Mutating a nanobody against a Thiomonas DUF721 protein

The target is a DUF721 domain-containing protein from Thiomonas.

Target sequence: MRAINSHARNDRFSLLLHREAAGAVARDEALLVRAEAILRSWKQSNGINACRDWDEWLSLIARGPSVVVQVMVSEDEYATRLRQSSPFSVLVPPRKRWALLKEAKHEQGAA

Starting nanobody, numbered sequentially along the chain: QVQLQESGGGLVQAGGSLRLSCAASGSIKNAILAGWYRQAPGKQRELVAAITISGYKVYANSVKGRFTISRDNAANTVYLQMNSLKPEDTAVYYCNVLMLLSPRGVEDYWGQGTQVTVSS

In silico complex, binder last:
């Protein structure tokens, strides 16, 4: 039970982070260049142990910002899984990340 | 603690060329992204060109074919070769270096900017 509740809280936090990042991408598509650089650095550092979801993110980035934003904010299982490996959470400023974490914890307690 | 210093800006006639340099006070060999942004008066800062740690290059559509980004990690320097300059390229050009400090954190370093003015 606690693992299930922890995953729901983490998924909610991840969604809130990606809503913030999606707004940033919509305002400045250059954020995708930074996301791509992070993904490629992670792949290089991990070699054959690299996460396959990183290649999926690179594929989405290559298709353009609209596709990326759609996945970032989607509530389906595919998007929820991809957000666990996302470069975009790293690009959200720390102060904003902490505020969104507190929001996700408050919502969990209310639910 | 990396400081970035741009140089090579100035006044040039349309059709001319300039080469911008961005010297870093420390190593940039591990910078996952280095790039040039520009900001014209009354406009938002925009990406001009970026180059990844592996050498992959990205350009704004407005500068493709005219500008070339490169990096020299041994010299801790990023370059922007600007050819066939147009009046609409007039802006302050800023150097940027992105460092990945941990899986959860990045740090940006920015130069103070250099003015490029292209007269008709």
């Amino acid at each position: 039970m606690r693992a299930i509740n922890s995953h729901a809280r983490n998924d909610r936090f991840s969604l809130l982070l990606h809503r913030e990042a999606a707004g940033a991408v919509a305002r400045d598509e250059a954020l995708l260049v930074r996301a791509e650089a992070i993904l490629r650095s992670w792949k290089q550092s991990n070699g054959i142990n690299a996460c396959r979801d990183w290649d999926e993110w690179l594929s989405l980035i290559a298709r353009g910002p609209s596709v990326v934003v759609q996945v970032m904010v989607s509530e389906d299982e595919y998007a929820t899984r991809l957000r666990q490996s996302s470069p975009f959470s790293v690009l959200v400023p720390p102060r904003k990340r902490w505020a969104l974490l507190k929001e996700a914890k408050h919502e969990q307690g209310a639910a | 603690q990396v400081q970035l210093q741009e140089s090579g800006g100035g006044l040039v006639q349309a059709g001319g060329s300039l080469r911008l340099s961005c010297a870093a006070s420390g190593s940039i060999k591990n910078a996952i992204l280095a790039g040039w942004y520009r900001q014209a008066p009354g406009k938002q800062r925009e990406l001009v060109a970026a180059i990844t740690i592996s050498g992959y290059k990205v350009y704004a559509n407005s500068v493709k074919g005219r500008f070339t980004i490169s990096r020299d990690n041994a010299a801790n320097t990023v370059y922007l070769q600007m050819n066939s300059l147009k009046p609409e390229d007039t802006a302050v050009y800023y150097c940027n270096v992105l460092m990945l400090l941990s899986p959860r954190g990045v740090e940006d370093y920015w130069g103070q900017g250099t003015q490029v003015t292209v007269s008709s």

Every structure and binding outcome here was computed rather than measured.

The first trial was N96R/R104Y, and predicted binding fell sharply from that of the starting design, the initial reference. In CDR3, N96 had hydrogen-bonded to target R34, while R104 had made a backbone hydrogen bond to target R97. The variant could not be docked reliably. An arginine at 96 may have repelled R34, though the two mutations could not be separated.

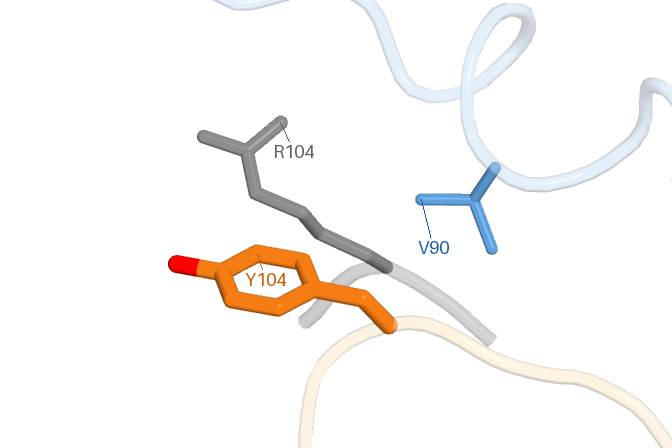
R104Y near target V90, with the old side chain in gray, the new one in orange and target residues in blue. Each close-up shows one of several predicted models, with close polar atoms joined by dashes; only those that persist from model to model count as bonds in the text.

With I28L/T52M/L98F in place, the nanobody was predicted to outbind the reference. Position 28 in CDR1 stayed out of steady contact, but M52 in CDR2 reached target E36, A37 and R40, where threonine had made no lasting contact. F98 kept leucine's packing against target R34 and added I38 and L91, and the binder's P103 gained a backbone hydrogen bond to target W42. The larger hydrophobic side chains probably covered more helical surface. This design became the reference.

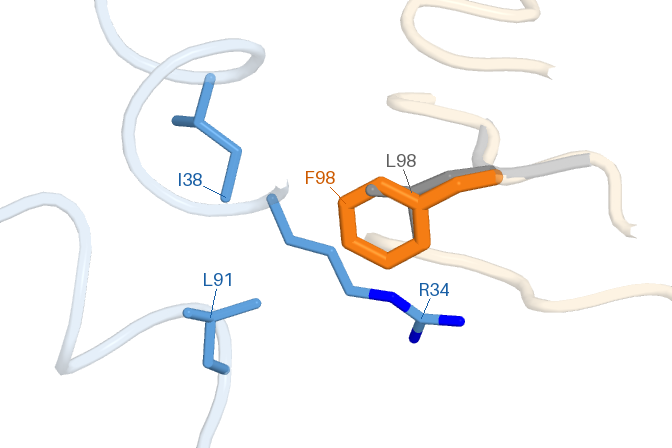
L98F with target R34, I38 and L91.

According to the structural model, R104D increased binding, and it was kept. The arginine had been resting against target V90, whereas aspartate only grazed V90 and R97. Packing did not explain the gain, but replacing a positive charge with a negative one near R97 may have helped.

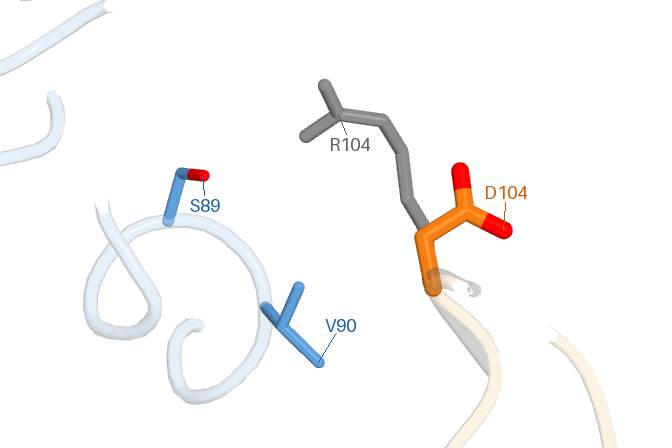
R104D beside target S89 and V90.

After F98I/D108L, the modelled interface was much less stable, with no dependable binding position. F98 had covered target R34, I38 and L91, and D108, also in CDR3, had formed a salt bridge with R34. Isoleucine offers less surface than phenylalanine and leucine cannot pair with a charge, so either loss could have mattered.

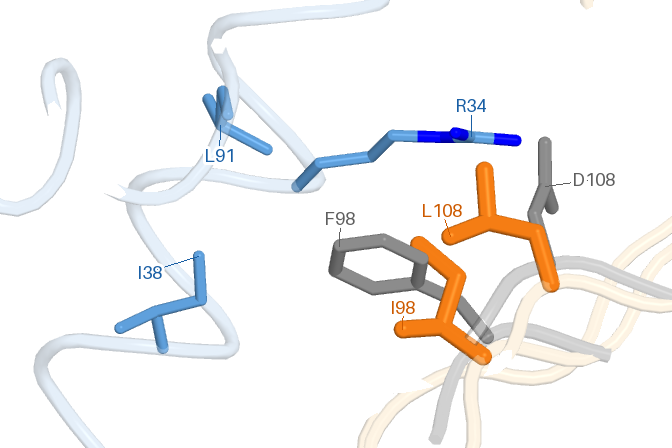
F98I/D108L laid onto the earlier design's pose, with target R34, I38 and L91.

For the L100G/D104E variant, predicted binding weakened greatly and the docking became uncertain. Both CDR3 residues had made only glancing contacts, L100 with target S41 and W42, and D104 with V90 and R97. Those hardly accounted for the drop, although glycine may have loosened the loop.

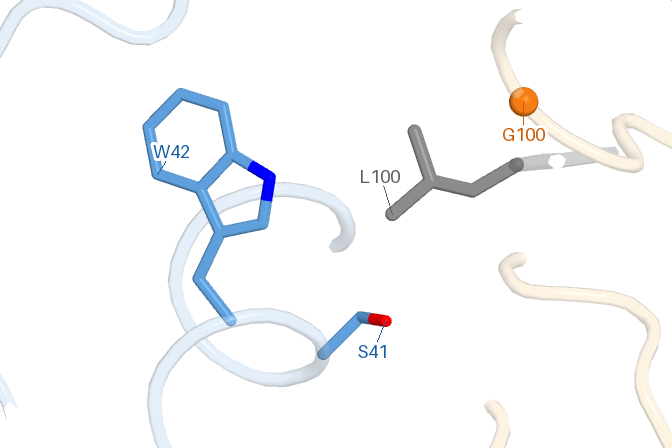
L100G near target S41 and W42.

Carrying M52W/D108Q, the nanobody appeared to fall far short of the reference, and the model found no convincing complex. M52 had lain against target E36 and A37, where a rigid tryptophan may fit less easily. Neutral glutamine at 108 could not preserve the salt bridge to target R34.

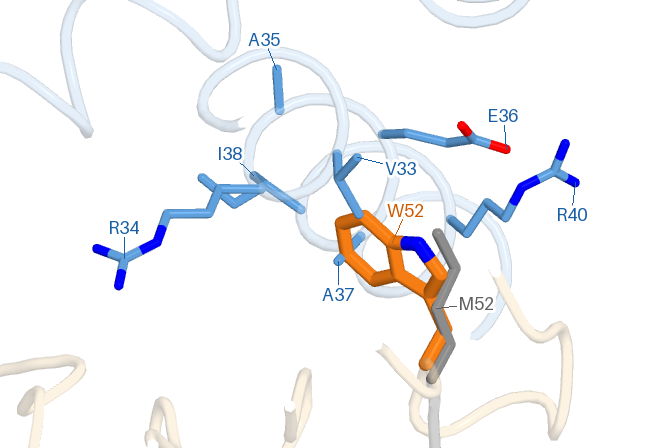
M52W laid onto the earlier design's pose, with target residues V33 through I38 and R40.

The model indicated that F98V/D104E greatly reduced binding. Valine merely brushed target R34, giving up the ring's packing on R34, I38 and L91, and the binder's V106 came away from target V90. E104 made a backbone hydrogen bond to target R97, but the lost hydrophobic cover seemed to count for more.

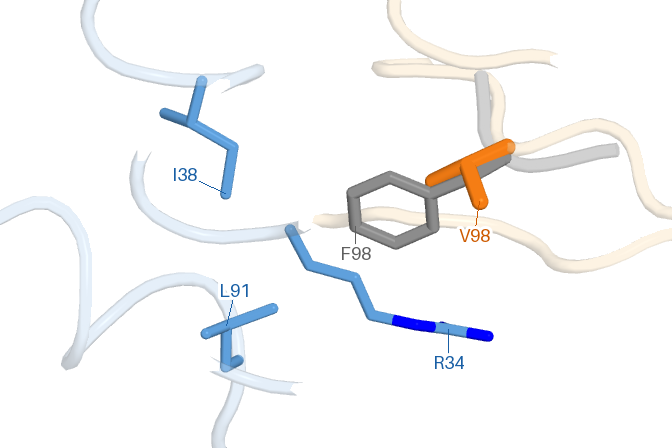
F98V with target R34, I38 and L91.

The interface after Y56K/V58S was predicted to be more stable, and both CDR2 mutations were carried forward. Tyrosine had only skimmed target E36, while lysine formed a salt bridge with it, despite lying near the positive R40. Serine made less contact with target V33 than valine had, and framework L47 lost its packing there too. The new charge pair was the likelier source of the gain, though it was not tested alone.

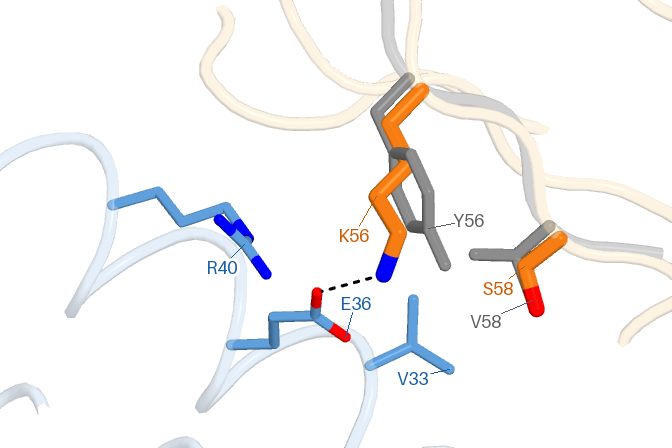
Y56K/V58S with target V33, E36 and R40.

For I32W/D104I, the expected strength of binding dropped steeply. I32 in CDR1 had nestled against target A37, I38 and S41, but tryptophan lay on R40, S41 and Q44, perhaps too large for the original spot. I104 lost aspartate's charge and its light contacts with target V90 and R97. The binder's L100 reached target I38, but its P103 lost the hydrogen bond to W42.

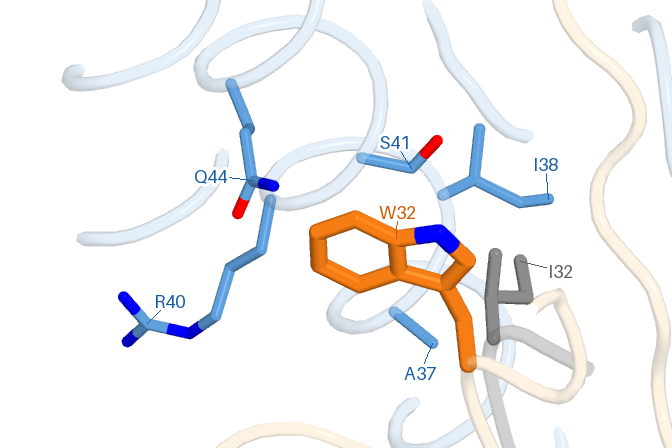
I32W with target A37, I38, R40, S41 and Q44.

With L33Q alone, the nanobody was predicted to bind far worse than the reference. This CDR1 leucine had packed against target V33, R34 and A37, and glutamine kept only A37. New contacts appeared elsewhere, including a hydrogen bond from framework Y37 to target R34, but P103 and V106 in CDR3 lost their hold on target W42 and V90. A polar amide apparently suited this largely hydrophobic patch poorly.

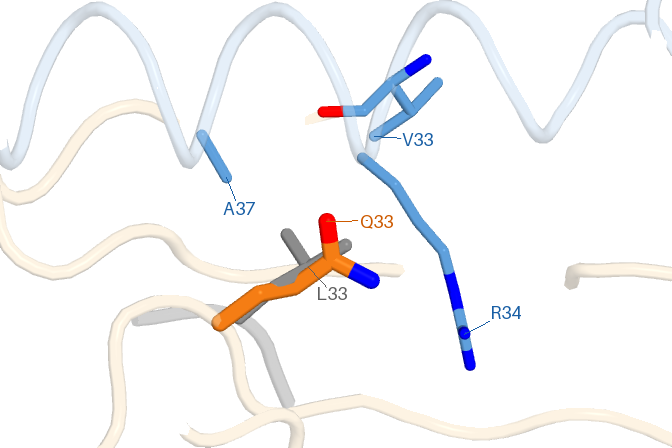
L33Q with target V33, R34 and A37.

In the model, A50D/S58T cut binding severely and left the nanobody without a reliable placement. Both CDR2 positions had lightly touched target V33. Aspartate may have been costly because it put a charge beside that nonpolar side chain, but threonine's share was unknown.

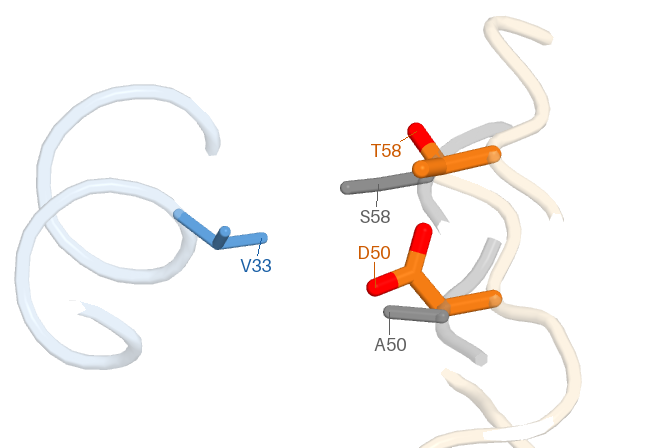
A50D/S58T near target V33.

After A34M/G105Y, the computed interface was more stable, making this the new reference. Binder position 34 in CDR1 had no steady target contact before or after. In CDR3, Y105 packed against target P94, which glycine had not engaged, and aromatic rings often sit well on proline. The binder's Y37 also gained a hydrogen bond to target R34 and its V106 reached I38, while F98 lost L91. An indirect contribution from M34 remained possible.

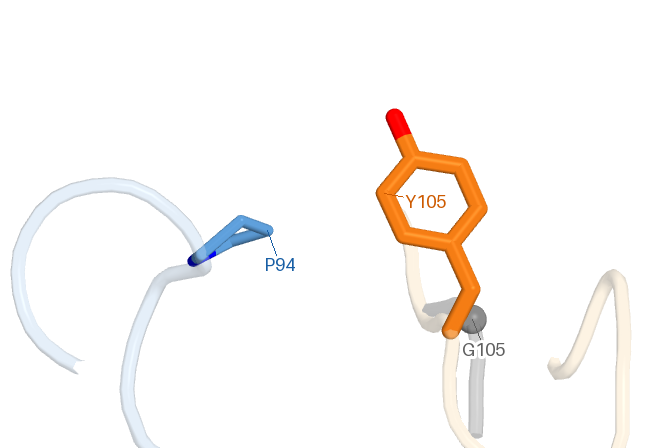
G105Y with target P94.

For the M52W/V106F variant, predicted binding declined. W52 added target V33 to methionine's contacts with E36 and A37, and F106 kept target V90 while trading I38 for L91. The binder's F98 and L100 gained packing, but S58, D104 and Y105 lost their contacts with target V33, R97 and P94, respectively. The bulkier rings may have pushed their neighbors out of place.

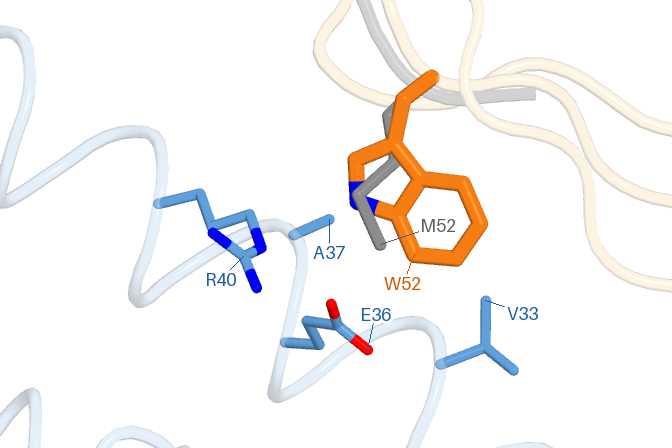
M52W with target V33, E36, A37 and R40.

With L33Q/S58N/D108E, the nanobody was expected to trail the reference by a wide margin, and no credible docking emerged. The mutations touched L33's hydrophobic patch, S58's contact with target V33 and D108's salt bridge to target R34. L33Q had been damaging by itself, so the result said little about the other two.

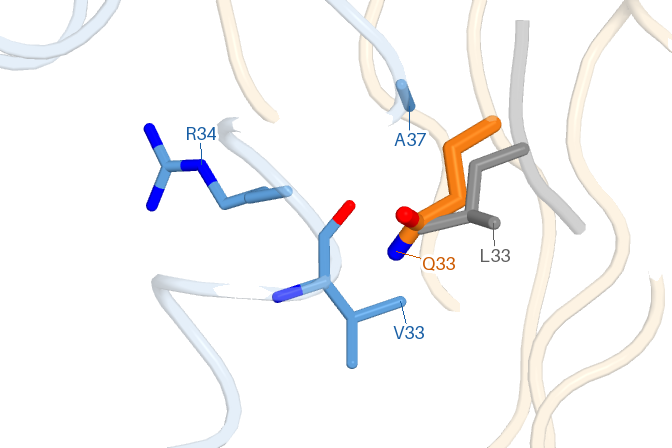
L33Q beside target V33, R34 and A37.

According to the prediction, L100D/Y105R/D108Q weakened binding drastically and left the complex poorly defined. These CDR3 mutations put a charge where leucine had grazed target S41 and W42, removed the ring from target P94, and neutralized a partner of target R34. Any of them could have contributed.

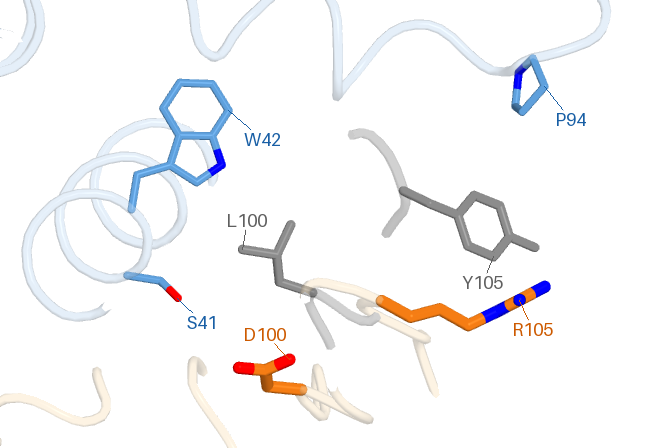
Y105R and L100D laid onto the earlier design's pose, with target S41, W42 and P94.

The modelled interface after I32L/D108E was far less stable. Yet L32 still packed against target A37, I38 and S41, and E108 still formed the salt bridge to R34. The binder's V106 lost target I38 while its F98 regained L91. These small shifts did not explain so large a drop, though exact side-chain shape and length may have mattered.

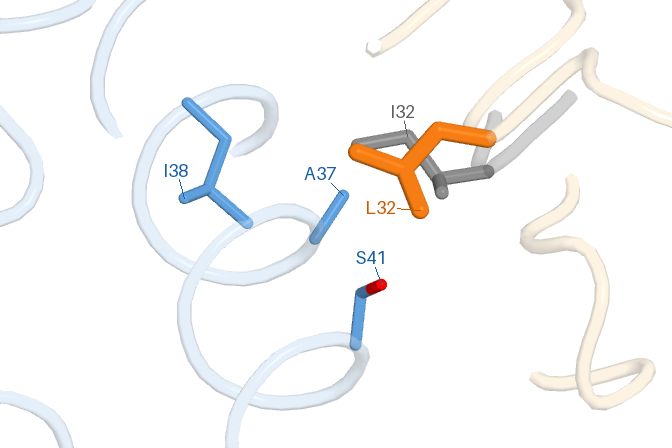
I32L with target A37, I38 and S41.

The best design overall was the reference reached with A34M/G105Y, which also carried I28L/T52M/L98F, R104D and Y56K/V58S. It was predicted to bind far better than the starting nanobody, with a confidently modelled interface.

Final sequence: QVQLQESGGGLVQAGGSLRLSCAASGSLKNAILMGWYRQAPGKQRELVAAIMISGKKSYANSVKGRFTISRDNAANTVYLQMNSLKPEDTAVYYCNVFMLLSPDYVEDYWGQGTQVTVSS

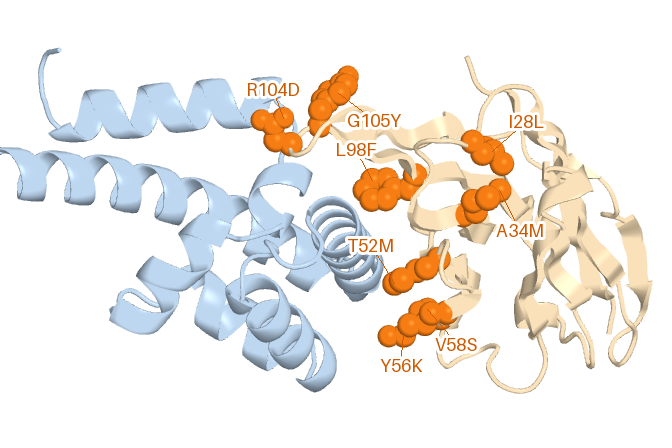
The whole final complex, with the target in pale blue, the binder in pale orange and side chains that differ from the start as orange spheres.

The predictions favor a binder that lays hydrophobic side chains along the target's helix from A30 to S41. That means isoleucine at binder position 32, leucine at 33 and 47, methionine at 52 and phenylalanine at 98. They also favor polar partners around target R34, with a salt bridge from the binder's D108 and hydrogen bonds from its Y37 and N96, plus a lysine at 56 facing target E36. Further along CDR3, the preferred design has V106 on target I38 and V90, Y105 on P94, and backbone hydrogen bonds from P103 to W42 and from D104 to R97.

The clearest things to avoid in these models are glutamine at binder position 33 and arginine in place of aspartate at 104, each compared in isolation. Tryptophan at 32 or 52, smaller side chains at 98, aspartate at 50 and every tested replacement for D108, even glutamate, also appeared only in designs with weaker predicted binding. Those warnings are less certain, because each came with other mutations.